# A helical minibinder on an RHS repeat protein

The surface covered by the binder was a stretch of β-strands and loops on an RHS repeat protein from the Pseudomonas fluorescens group, where aromatic and aliphatic side chains lay among charged ones. The binder had 90 residues. All structures and binding effects described here were computed, not measured.

Target: MLLIHPDKTEEHLKRDAEGRLLTHIDALRQRIAWHYNEAGLIQQRLDANGTTLDYRWDRLGQLIELRNENNSSARFKYDPAGRLTDAPP

Starting binder: MSPEEKIKELLKEAGNNKELKKLIKKLEKLVKEYEKAKKSEKRKLKQKFINFLKIVDDAKFQEEFIEKYSSPEFKVLMKLQDIIIEILMQ

Each design carried replacements in the binder and was compared with its parent, the best design up to that point.

## Helices 3 and 5 against the strands and loops

K54R+K75P+L88I gave a large predicted loss. Binder Arg54 and Ile88 kept their predecessors' contacts, the latter with target Leu66 and Phe76. Pro75, however, gave up a salt bridge to target Asp26. Proline lacks the amide hydrogen a helix needs, so distortion of helix 5 was a plausible cause.

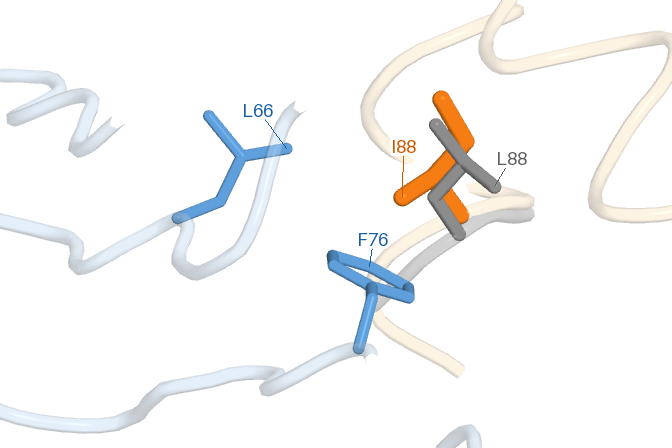
L88I beside target Leu66 and Phe76, with the old side chain gray, the new one orange and target residues blue. Each close-up shows one of several predicted models, with close polar atoms joined by dashes; the description keeps to bonds found in a majority of the models.

Q47F+Q62E+E67I was predicted to be deleterious. Binder Phe47 reached target Tyr78 but lost glutamine's hydrogen bond to the target Leu84 backbone. Ile67 traded a salt bridge with target Arg15 for contact with Met1, while position 62 remained marginal. The new nonpolar contacts may not have repaid the lost polar ones.

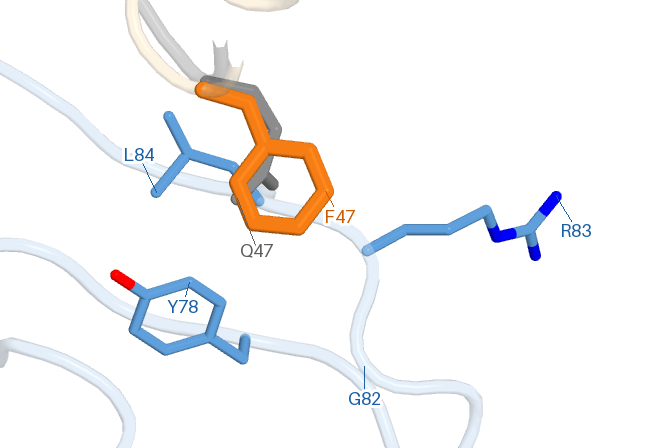
Q47F with target Tyr78, Gly82, Arg83 and Leu84.

With R43L+D57T the modelled interaction got stronger, and this design became the parent. Binder Leu43 gave up a hydrogen bond to the target Thr85 backbone but lay along the loop from Leu84 to Ala87. Thr57 rested on target Ile42, whereas aspartate had hydrogen-bonded to Tyr55. Both replacements removed a charge, which probably suited these partly nonpolar patches.

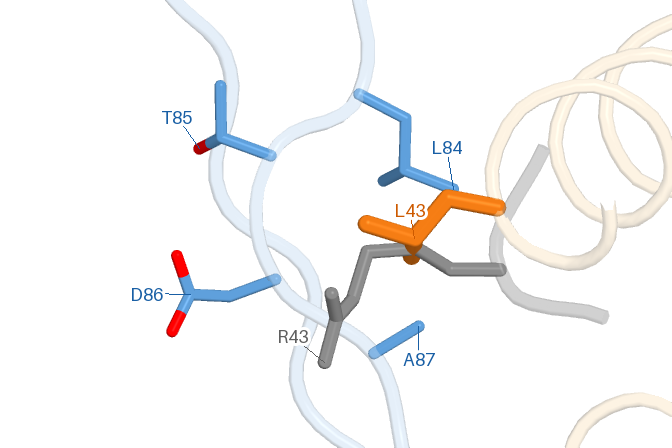
R43L with target Leu84, Thr85, Asp86 and Ala87.

L43S+T57D brought a predicted loss. Binder Ser43 and Asp57 restored the hydrogen bonds to target Thr85 and Tyr55, but contacts with Leu84, Ala87 and Ile42 disappeared. This suggested that nonpolar fit was worth more than those bonds, without showing which position mattered more.

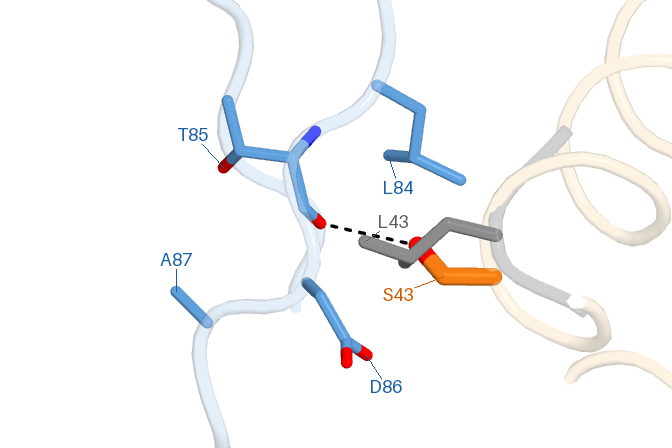
L43S with target Leu84, Thr85, Asp86 and Ala87.

L43A+I50H+E63R made the modelled interaction much weaker. Binder Ala43 only grazed target Leu84. His50 hydrogen-bonded to target Tyr78 but placed a polar ring among Leu63, Phe76 and Leu84. Arg63 turned a salt bridge with target Arg15 into a meeting of like charges. Any of the three could have contributed.

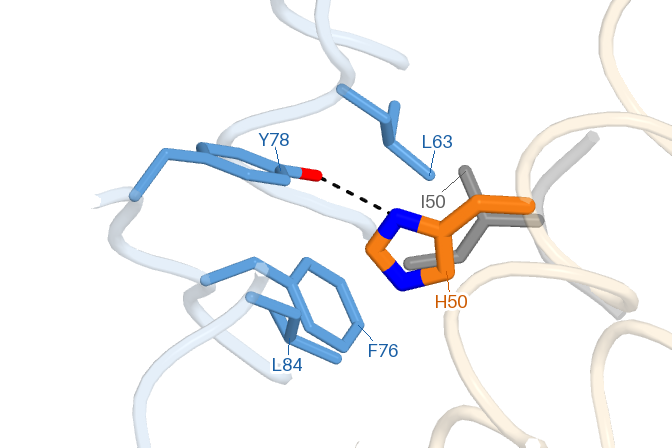
I50H with target Leu63, Phe76, Tyr78 and Leu84.

## Helix 4 near target Trp34 and Tyr36

A59Q+Q62M was predicted to be neutral. Binder Gln59 added contact with target Arg20 and kept the main-chain hydrogen bond to Gly40, which required no particular side chain. Met62 stayed on target Trp34 but lost the hydrogen bond to Tyr36.

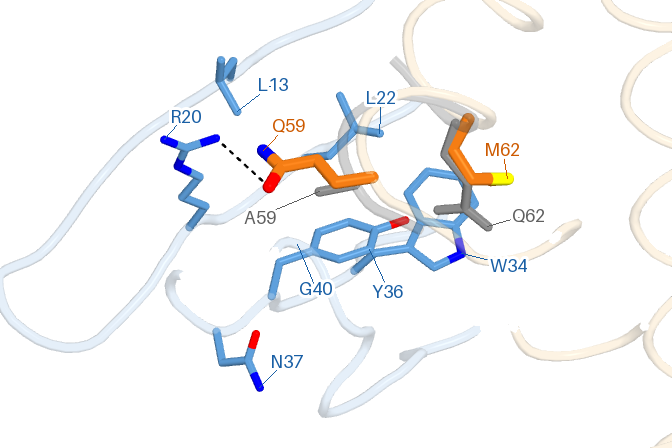
A59Q and Q62M with nearby target residues, including Arg20, Trp34, Tyr36 and Gly40.

Q62M+M78I also left predicted binding about the same. Binder Met62 again gave up the bond to target Tyr36, and the shorter, branched Ile78 only brushed target Trp34 and Arg45. Neither original side chain appeared essential.

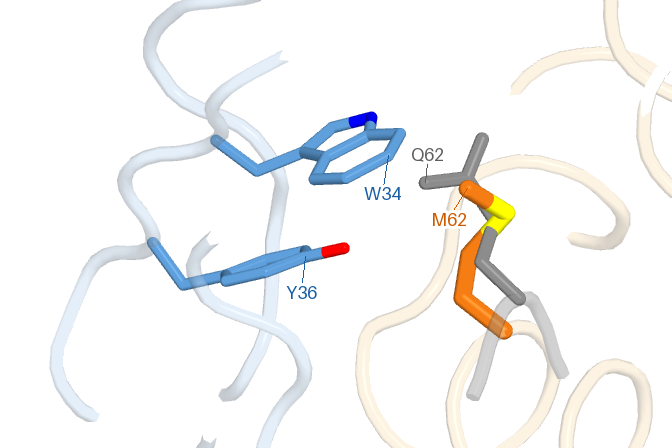
Q62M with target Trp34 and Tyr36.

A59E+E63V produced no clear predicted change. Binder Val63 lost the salt bridge to target Arg15, and Glu59 formed one instead, so the relocated charge may have compensated.

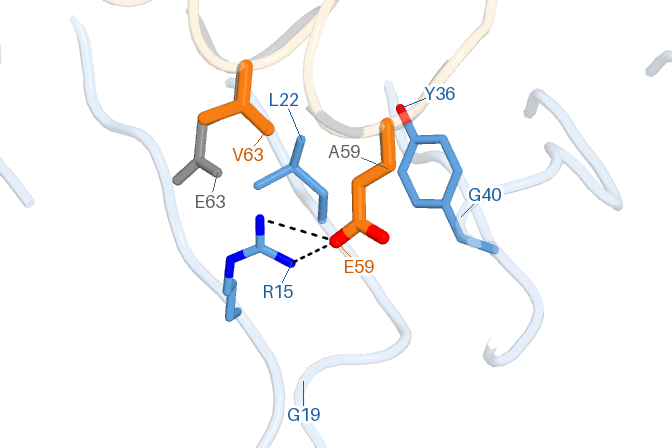
A59E and E63V with target Arg15, Gly19, Leu22, Tyr36 and Gly40.

## The central strands and the binder's loops

For T57F+I85Y, the predicted loss was large. Binder Phe57 hardly touched target Ile42, on which threonine had rested. Tyr85 extended beyond target Leu53 to Tyr55 and Leu66 and hydrogen-bonded to the Arg67 backbone. A poor fit of the ring at 57 was one possible cause, but the contacts did not explain the size of the loss.

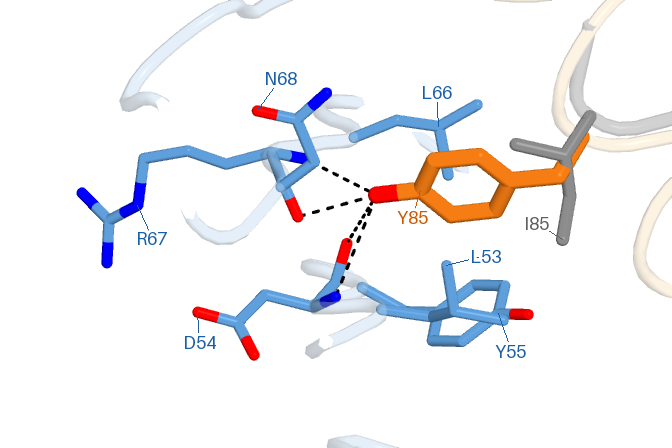
I85Y with target Leu53, Asp54, Tyr55, Leu66, Arg67 and Asn68.

A59E+Y69H+M78I was neutral in the prediction. Binder Glu59 again paired with target Arg15, and Ile78 kept contact with Arg45 but not Trp34. In a binder loop, His69 found no lasting partner, though tyrosine had only skimmed target His5 and offered little to lose.

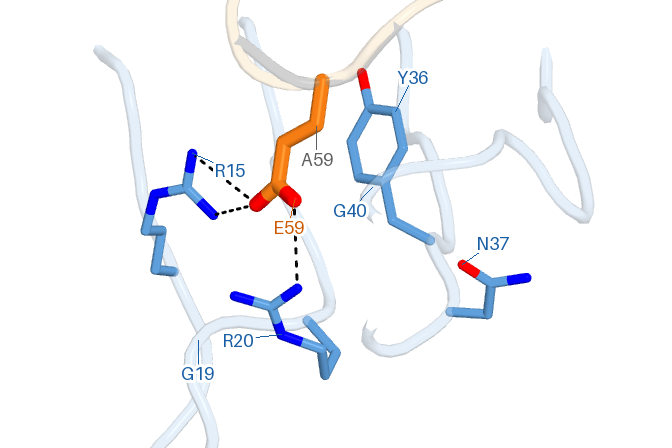
A59E with nearby target residues, including Arg15, Tyr36 and Gly40.

D58Y+Y69L left the modelled interaction essentially unchanged. Binder Tyr58 lay on target Gly40 and hydrogen-bonded to the Ala39 backbone, where aspartate had made only glancing contacts. Leu69 just reached target Glu11. These loop positions seemed peripheral.

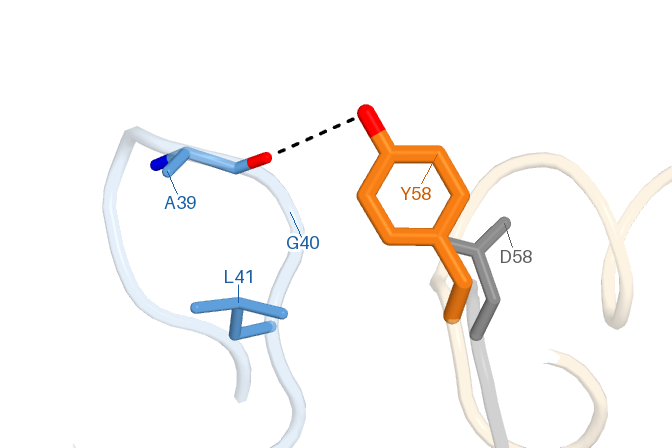
D58Y with target Ala39, Gly40 and Leu41.

L43I+D58E+S70D yielded neither a predicted gain nor a loss. Binder Ile43 covered the same target loop as leucine, consistent with a preference for aliphatic bulk. Glu58 remained marginal, and Asp70 exchanged contact with target His5 for a salt bridge to Lys8, with no evident net benefit.

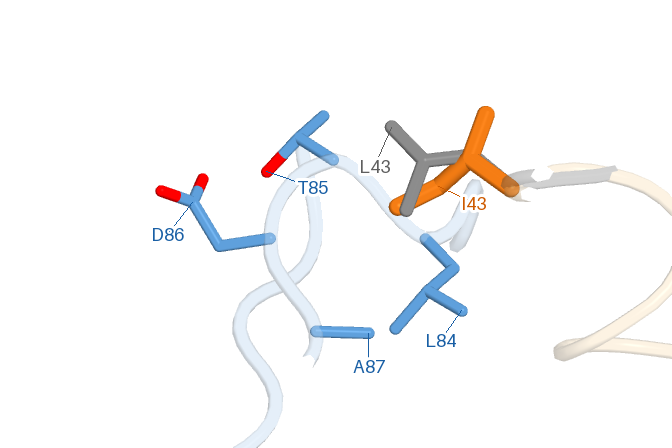
L43I with target Leu84, Thr85, Asp86 and Ala87.

## Helices 4 and 5 across the sheet

Y34M+I85W+L88Q was predicted to be neutral. Binder Met34 lost a faint contact with target Pro89, and Gln88 kept leucine's partners, target Leu66 and Phe76. Trp85 spread over target Leu53 to Tyr55 and Leu66 to Asn68, hydrogen-bonding to Tyr55. Its accommodation argued against bulk at 85 alone explaining the result of T57F+I85Y.

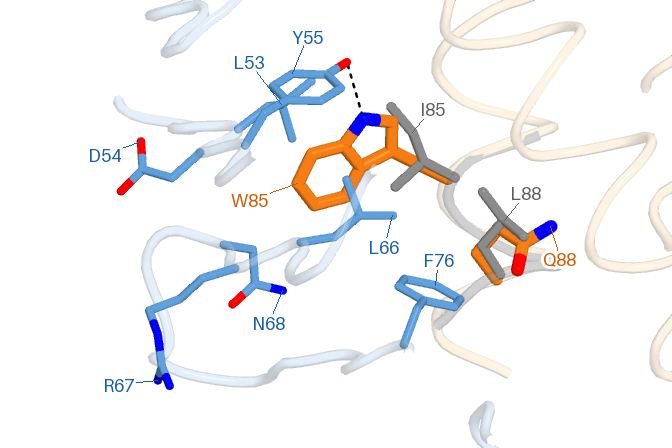
I85W and L88Q with nearby target residues, including Leu53, Tyr55, Leu66 and Phe76.

E67D+S71E+F74Y had little predicted effect. Binder Asp67 lost contact with target Met1, Glu71 approached the like-charged target Asp26, and Tyr74 withdrew from target His24, Ile32 and Trp34. The contacts did not reveal why these apparently unfavorable changes were tolerated.

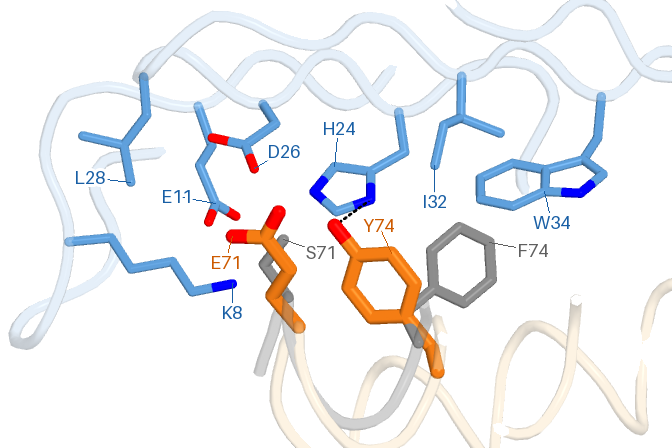
S71E and F74Y with nearby target residues, including His24, Asp26, Ile32 and Trp34.

A59Q+I66K+M78I gave a predicted gain and became the parent. Binder Gln59 preserved alanine's contacts with target Tyr36 and Gly40, and Ile78 retained only target Arg45. Lys66 left target Leu13 and Trp34 for Ile25, against which its long methylene chain could lie. Because A59Q and M78I had appeared in neutral designs, I66K was the likeliest contributor, although it was never tested alone.

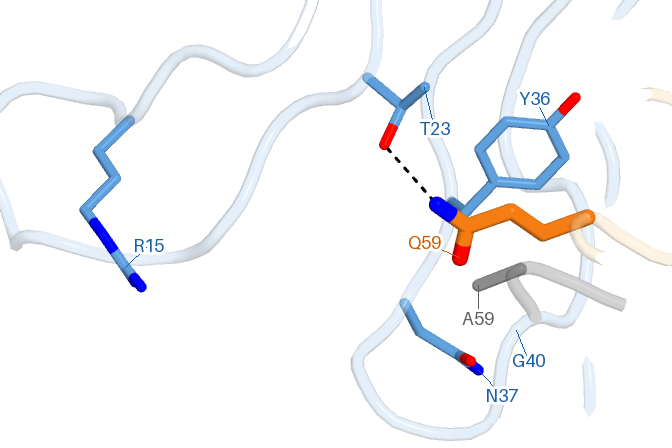
A59Q with target Arg15, Thr23, Tyr36, Asn37 and Gly40.

Against this new parent, D58S+Q62M+I85V was predicted to be neutral. Binder Ser58 stayed at the fringe, and Met62 exchanged the hydrogen bond to target Tyr36 for contact with Leu22. The smaller Val85 still reached target Leu53.

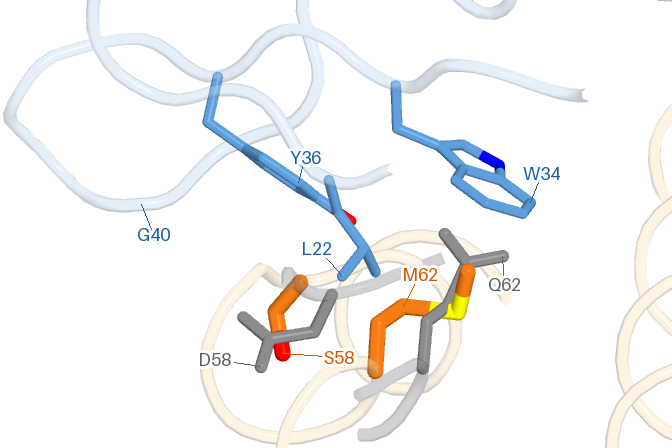
Q62M and D58S with target Leu22, Trp34, Tyr36 and Gly40.

## What the target wants from a binder

The best design carried R43L+D57T+A59Q+I66K+M78I. It showed a large predicted gain over the start, and its interface was modelled with confidence.

Final binder: MSPEEKIKELLKEAGNNKELKKLIKKLEKLVKEYEKAKKSEKLKLKQKFINFLKIVTDQKFQEEFKEKYSSPEFKVLIKLQDIIIEILMQ

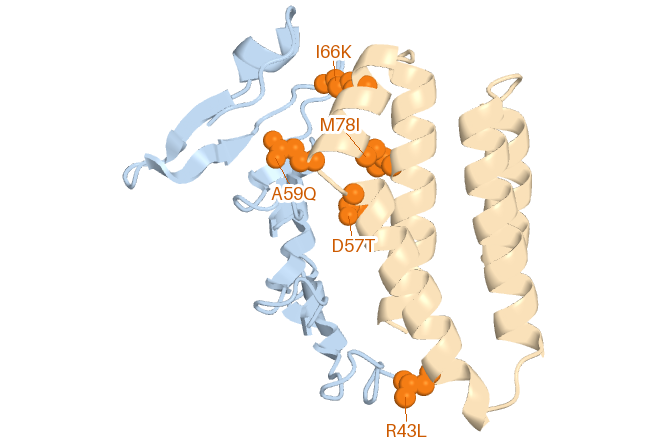
The final complex, with the target pale blue, the binder pale orange and side chains that differ from the start as orange spheres.

Along binder helix 3, the predictions favored leucine or isoleucine at 43 against the target Leu84 loop, isoleucine at 50 among target Leu63, Phe76 and Leu84, and the compact, uncharged threonine at 57 on target Ile42. Binder Lys46, Gln47 and Lys54 supplied hydrogen bonds to the target backbone.

In helix 4, they favored Lys66 on target Ile25, at least alongside Gln59 and Ile78, while position 59 held target Gly40 through its main chain. In helix 5, binder Asp82 paired with target Arg45, and Ile85, Leu88 and Met89 covered target Leu53, Leu66 and Phe76. Asp82 and Met89 were never varied, so their importance was untested.

Binder positions 58, 59, 62, 69 and 78 tolerated change, and extra polar contacts at the rim brought no clear predicted benefit. The features to avoid, each seen only in combination, were proline within helix 5, a small residue at 43, histidine at 50, phenylalanine at 47, aspartate or phenylalanine at 57, and a positive charge facing target Arg15.